# An antibody Fv against a DUF503 domain-containing protein

Target, a DUF503 domain-containing protein from a Gemmatimonadota bacterium: MTAMVVTVSTWELSMPGSRSLKEKRAVLRSLKDRLGRMNVSVAESGLHDVRNRGRITVAFLAAHAAQADSILMSVDRLIAGARGAVVVDSSSERF

Starting Fv: VH: QVQLVQSGAEVKKPGSSVKVSCKASGGVFSLSAIHWVRQAPGQGLEYLGYILIDDDETNYNEKFKGRVTITADKSTSTAYMELSSLRSEDTAVYYCARARSPTVRFSMNYWGQGTMVTVSS VL: DVVMTQSPLSLPVTLGQPASISCRSSQSVLNSNGYNDLYWFQQRPGQSPRRLIYKGDFRSSGVPDRFSGSGSGTDFTLKISRVEAEDVGVYYCMQSRQLPPTFGQGTKLEIK

Predicted starting complex, target first:
Amino acid sequence: MTAMVVTVSTWELSMPGSRSLKEKRAVLRSLKDRLGRMNVSVAESGLHDVRNRGRITVAFLAAHAAQADSILMSVDRLIAGARGAVVVDSSSERF
Amino acid sequence: QVQLVQSGAEVKKPGSSVKVSCKASGGVFSLSAIHWVRQAPGQGLEYLGYILIDDDETNYNEKFKGRVTITADKSTSTAYMELSSLRSEDTAVYYCARARSPTVRFSMNYWGQGTMVTVSS
Amino acid sequence: DVVMTQSPLSLPVTLGQPASISCRSSQSVLNSNGYNDLYWFQQRPGQSPRRLIYKGDFRSSGVPDRFSGSGSGTDFTLKISRVEAEDVGVYYCMQSRQLPPTFGQGTKLEIK
Repeated sequence: MTAMVVTVSTWELSMPGSRSLKEKRAVLRSLKDRLGRMNVSVAESGLHDVRNRGRITVAFLAAHAAQADSILMSVDRLIAGARGAVVVDSSSERF
Repeated sequence: QVQLVQSGAEVKKPGSSVKVSCKASGGVFSLSAIHWVRQAPGQGLEYLGYILIDDDETNYNEKFKGRVTITADKSTSTAYMELSSLRSEDTAVYYCARARSPTVRFSMNYWGQGTMVTVSS
Repeated sequence: DVVMTQSPLSLPVTLGQPASISCRSSQSVLNSNGYNDLYWFQQRPGQSPRRLIYKGDFRSSGVPDRFSGSGSGTDFTLKISRVEAEDVGVYYCMQSRQLPPTFGQGTKLEIK
């Protein structure tokens, strides 16, 4: 039986090459733009005042758990490949 | 809350096998890395291997050369570690540990309570 | 295998005083991404290990700010600025730069 699934996932990012909040925002803006093309909701969710750190949260609906896993793996891969940022932690919850 | 609950203590004879289970709750199990680490009485931590749940990718410490097998069952959110050809020096507490995704696969955030395996004649 | 050497192996400390634990690796654990593949774990008596520090100097959620990690490459230090009674236990460093991951021997912290 297929059930609707809500996934909410958070990545903590470090941006060691960013020397200002402006440089950090440029890195995060590029990442958010790319994520925005994946039909998911994306927001900066913390560490706003930390110059070389950021937190991104993604949320999305899927009809099935397998579909949700596929979408999440694609998002995870995109974030892991982001230029100028390194994933230092992540978490996911499913509802 | 992420939790890892392991199977109960085992007493085994030399030459036999043991299979320890690790049931996960919370988070997204299919994206986890599950690690196995052991600790002999009064000793330090020793790494056995891992499984990436999504694709069943495994990696084993060569020290255990063909004696360790790590598997998982997504439908029950359970990982397993089997150690064969048991010797007395395999007496230890066996822990499972969980990292939340392949991109942070060695960030062992959560640990099970441990399973004592005693190998004696 | 990368050998992780901790010192001291036994660390008696007076309550409220600082403590420092050294971890040295036989090969650099610095990743090309600029982060050290180094972790610190705490094991309280009778308990499972608990991650304190990841990627060299990042403190895990829920870990008091009196704990800090520092160092890079081959030399790392875990510091406790003011030791409390609940800090008693064994502390392990671990590297994950080379497979298999390897642990230091452990440092047993005790209250004098």

The site spans a helix (D69 to A80), a strand (V86 to R94) and nearby residues including S14 and P16. Binder residues are marked HC (heavy chain) or LC (light chain) and numbered sequentially along each chain; unmarked residues are the target's. All structures and effects on binding here come from computation, not experiment. Each trial edits the parent, the best design so far.

## HC loops along the helix

Trial 1 changes S to I at HC position 30, and the modeled complex suggests that binding stays about the same. This CDR-H1 serine hydrogen bonds to D69, whereas isoleucine rests against it. Either contact appears to serve, and the parent keeps serine.

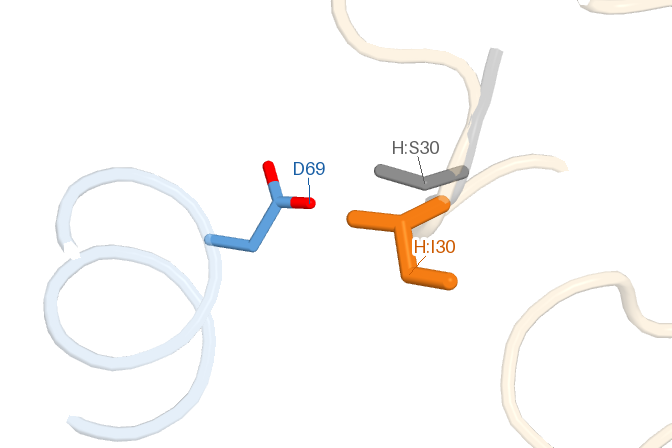
S to I at HC position 30 beside D69, with the old side chain gray, the new one orange and the target blue. Only one of the repeated predictions is pictured each time, with dashes for its possible hydrogen bonds; only those that persist from model to model count as bonds in the text.

Trial 2 introduces D to Y at HC position 54, which greatly increases predicted affinity. The CDR-H2 aspartate only grazes M73, while tyrosine lies against both D69 and M73. HC L31 also gains contact with D69, HC P102 with M73, and HC S101 hydrogen bonds to D76. The ring probably covers the hydrophobic methionine while removing a negative charge near acidic D69. The edit carries forward.

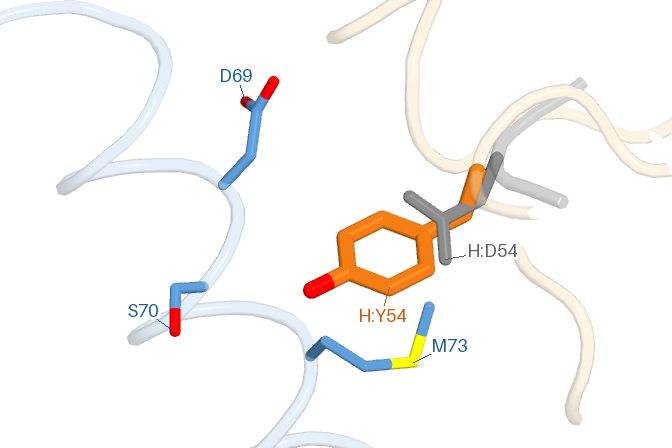
D to Y at HC position 54, with D69, S70 and M73.

The verdict on trial 3, L to W at HC position 31: predicted binding is essentially unaffected. Tryptophan keeps the leucine's contacts with L72 and M73 and trades D69 for D76. HC V28 gains a backbone hydrogen bond with S92, but several neighboring helix contacts disappear. Gains and losses may cancel, and leucine stays.

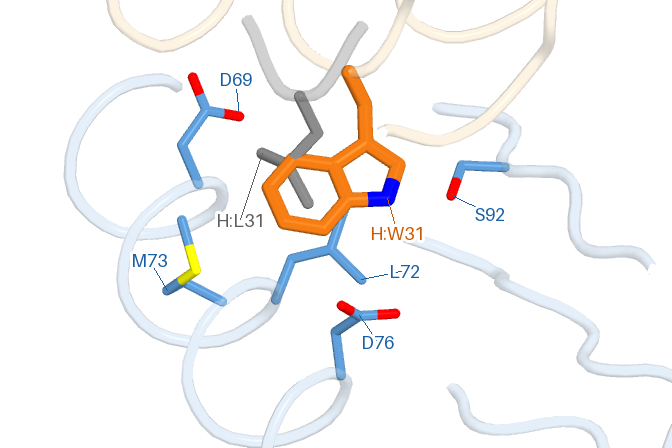
L to W at HC position 31, with D69, L72, M73, D76 and S92.

Change Y to L at HC position 54, as trial 4 does, and predicted binding declines steeply. Leucine reaches M73 but not D69, and HC L31 loses its packing against both. Leucine is also uncharged, so removing the aspartate's charge seems insufficient: the broad ring likely matters. Tyrosine stays.

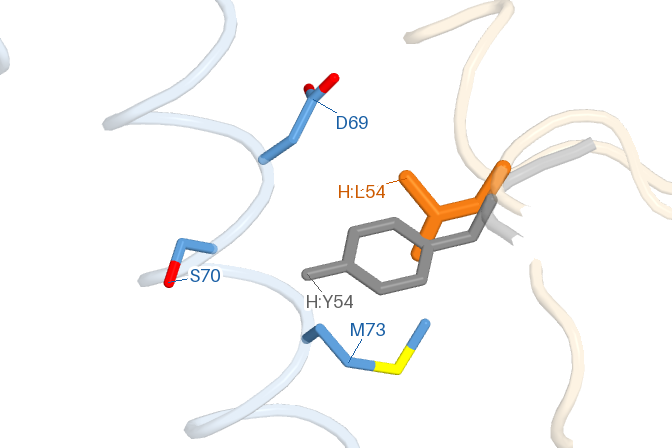
Y to L at HC position 54, with D69, S70 and M73.

In trial 5, modeling suggests that T to Y at HC position 103 loosens binding. In the parent, this CDR-H3 threonine hydrogen bonds to D76 and sits against A80 and V87, bridging helix and strand. Tyrosine contacts only the helix (D76, R77 and A80), without that bond, and HC Y54 loses D69. A small polar residue seems to fit better, and threonine remains.

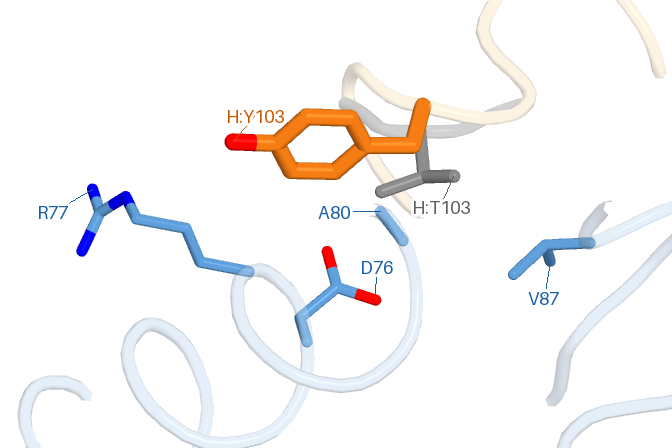
T to Y at HC position 103, with D76, R77, A80 and V87.

## The HC rim and the patch around M73

Introducing D to G at HC position 56 in trial 6 leaves predicted affinity about level. Neither residue makes lasting contact with the target, which probably explains the indifference. The parent is unchanged.

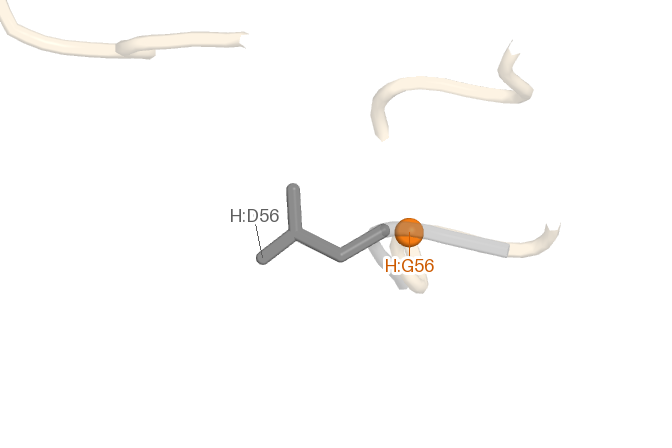
D to G at HC position 56, with no target residue near enough to show.

The result for trial 7, G to Y at HC position 27: much poorer predicted binding. Glycine lightly brushes S92, E93 and R94, and tyrosine brushes only S92. Such faint contacts do not explain so large a drop, though CDR-H1 may need glycine's backbone freedom. Glycine stays.

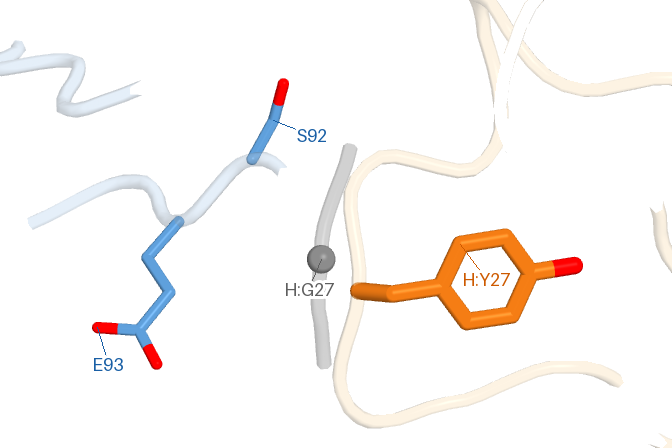
G to Y at HC position 27, with S92 and E93.

Change L to I at HC position 31, in trial 8, and computed binding hardly shifts. Isoleucine holds L72 and M73 but gives up D69, while HC V28 picks up E93. Leucine, tryptophan and isoleucine all cover L72 and M73, which may be this position's main job. The parent keeps leucine.

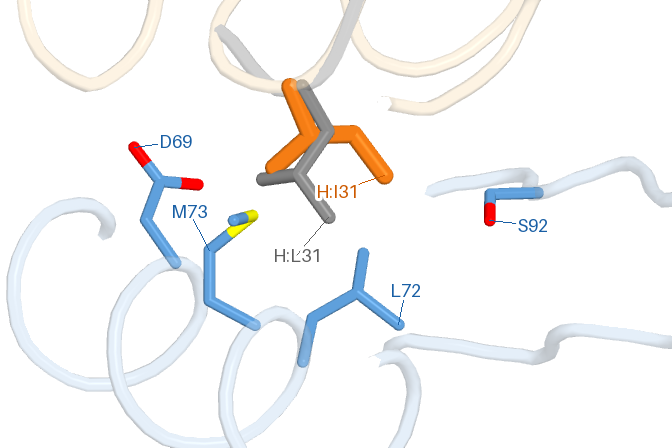
L to I at HC position 31, with D69, L72, M73 and S92.

For trial 9, the modeled complex suggests that P to I at HC position 102 weakens binding. Both residues lie against M73, so the contacts offer no explanation. Proline's rigid ring may help shape CDR-H3, and it is retained.

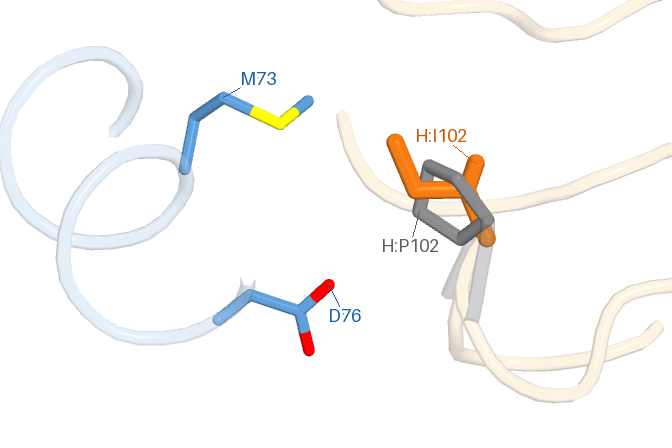
P to I at HC position 102, with M73 and D76.

## Along the strand from V86 to R94

Trial 10 introduces S to N at HC position 107, which increases predicted affinity. Serine has no stable contact with the target, whereas asparagine hydrogen bonds to D89 and the backbone of V88. Nearby, HC V104 gains packing against V87, and HC N109 a hydrogen bond to D89. The longer amide side chain plausibly spans a gap that serine cannot. This variant becomes the parent.

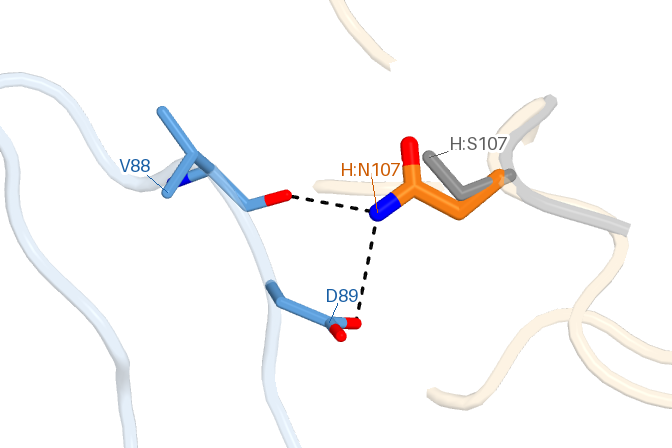
S to N at HC position 107, with V88 and D89.

The verdict on trial 11, G to L at HC position 27: poorer predicted binding. Leucine keeps the glancing contact with S92 but not E93. HC R100 rearranges, switching its salt bridge from D89 to D76, and HC S101 loses its bond to D76. Both aromatic and aliphatic replacements fare worse than glycine, suggesting that bulk or reduced flexibility is unwelcome here. Glycine stays.

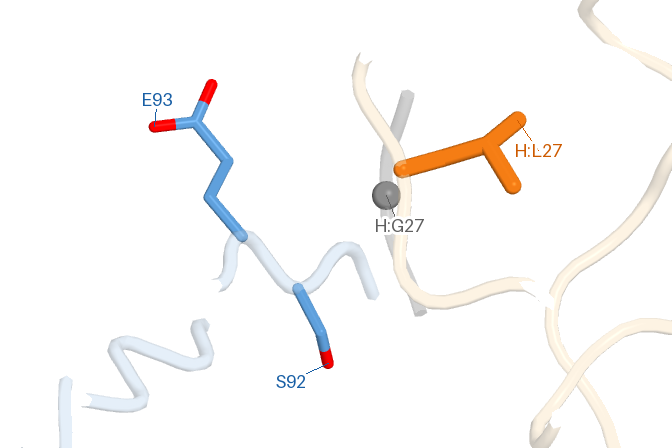
G to L at HC position 27, with S92 and E93.

Change N to S at LC position 33, in trial 12, and the prediction shows no real shift in binding. The CDR-L1 asparagine rests on V86, which the shorter serine scarcely reaches. That contact seems to contribute little, and the parent stands.

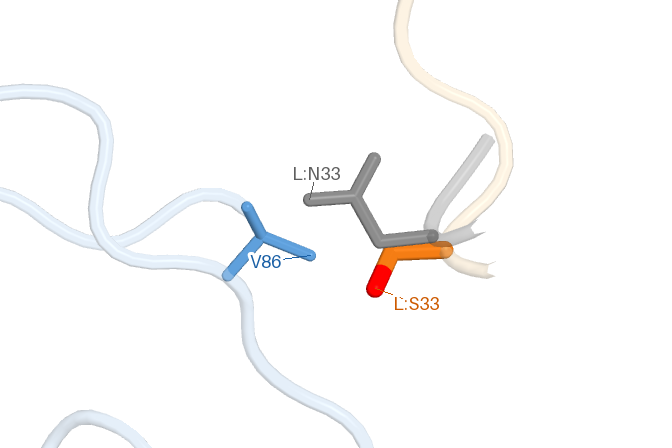
N to S at LC position 33, with V86.

In trial 13, modeling suggests that V to T at HC position 104 makes little difference to binding. Threonine keeps valine's contact with D89 but loses V87, and the bond from HC S101 to D76 lapses. Their similar branched shapes may explain the tolerance. Valine remains.

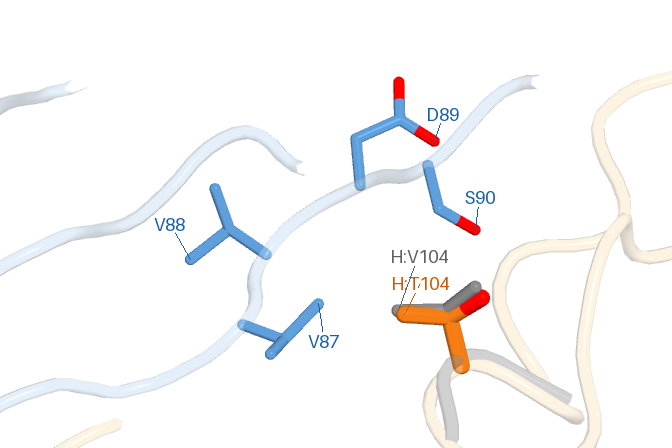
V to T at HC position 104, with V87, V88, D89 and S90.

## The surfaces around P16 and D89

Introducing Y to I at LC position 35 in trial 14 raises predicted affinity. Tyrosine hydrogen bonds to S14 and contacts S14, P16 and V86; isoleucine keeps only the nonpolar P16 and V86. HC V104 gains V88, while HC R100 loses its salt bridge to D89 and HC S101 its bond to S90. The contacts do not clearly explain the gain, though a compact hydrophobic residue may seat better here. The edit carries forward.

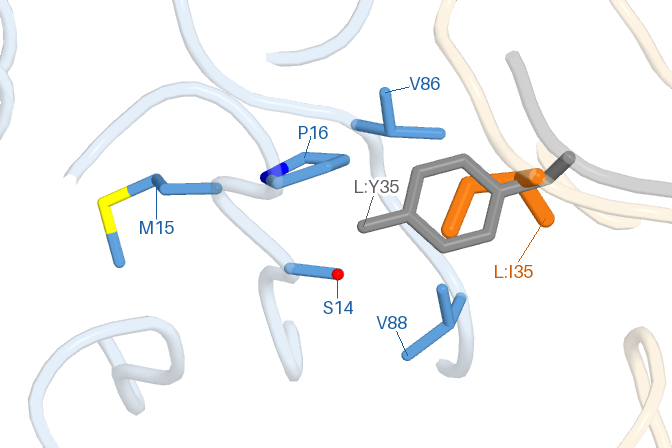
Y to I at LC position 35, with S14, M15, P16, V86 and V88.

The result for trial 15, I to V at LC position 35: predicted binding is about the same. Valine keeps V86 but falls short of P16, and HC R100 gains a salt bridge to E93. Covering V86 with a small branched side chain may be enough. Isoleucine stays.

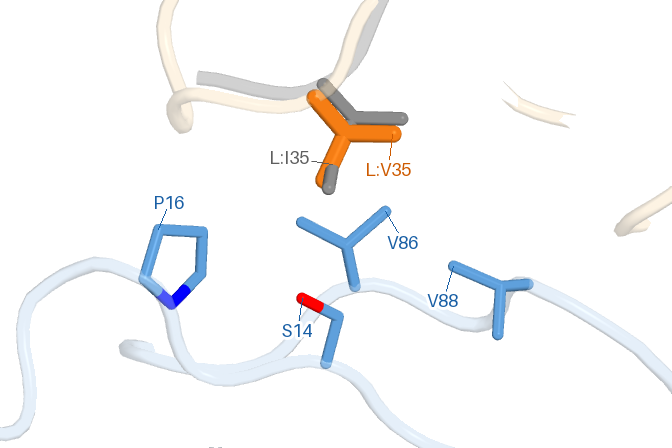
I to V at LC position 35, with S14, P16, V86 and V88.

Change N to R at HC position 109, in trial 16, and expected binding holds roughly steady. Asparagine hydrogen bonds to D89, whereas arginine merely skims D89 and S91, forming no salt bridge despite its charge. Elsewhere, new contacts with E93 and a salt bridge from HC R100 to D76 may offset other losses along the helix. The parent keeps asparagine.

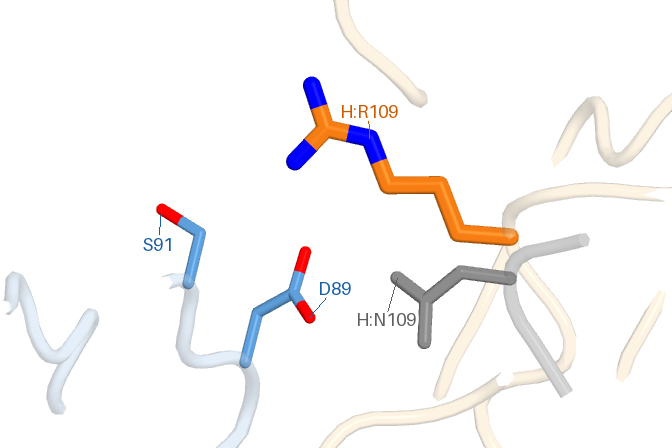
N to R at HC position 109, with D89 and S91.

## The whole interface

The best design overall: VH: QVQLVQSGAEVKKPGSSVKVSCKASGGVFSLSAIHWVRQAPGQGLEYLGYILIYDDETNYNEKFKGRVTITADKSTSTAYMELSSLRSEDTAVYYCARARSPTVRFNMNYWGQGTMVTVSS VL: DVVMTQSPLSLPVTLGQPASISCRSSQSVLNSNGINDLYWFQQRPGQSPRRLIYKGDFRSSGVPDRFSGSGSGTDFTLKISRVEAEDVGVYYCMQSRQLPPTFGQGTKLEIK

It carries D to Y at HC position 54, S to N at HC position 107 and Y to I at LC position 35. Its interface is modeled with confidence, and its predicted binding is far better than that of the starting Fv.

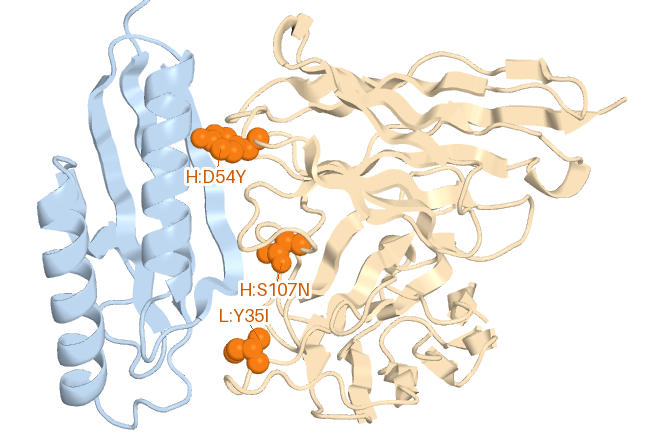
The final complex, with the target pale blue, the binder pale orange and side chains that differ from the start as orange spheres.

On the helix, the predictions favor tyrosine at HC position 54 over D69 and M73, with a hydrophobic residue at HC position 31 covering L72 and M73. They also favor proline at HC position 102 and the small, hydrogen-bonding threonine at HC position 103 beside D76.

On the strand, they favor asparagine at HC position 107, bonding to D89 and the V88 backbone, and isoleucine or valine at LC position 35 against V86. LC R51 pairs with D89, and LC Y54 and LC F58 cover V88, although no trial tests these residues.

HC positions 30, 56, 104 and 109 and LC position 33 tolerate the edits tried. The predictions argue against bulky replacements for HC G27, tyrosine at HC position 103, isoleucine at HC position 102, and aspartate or leucine in place of HC Y54.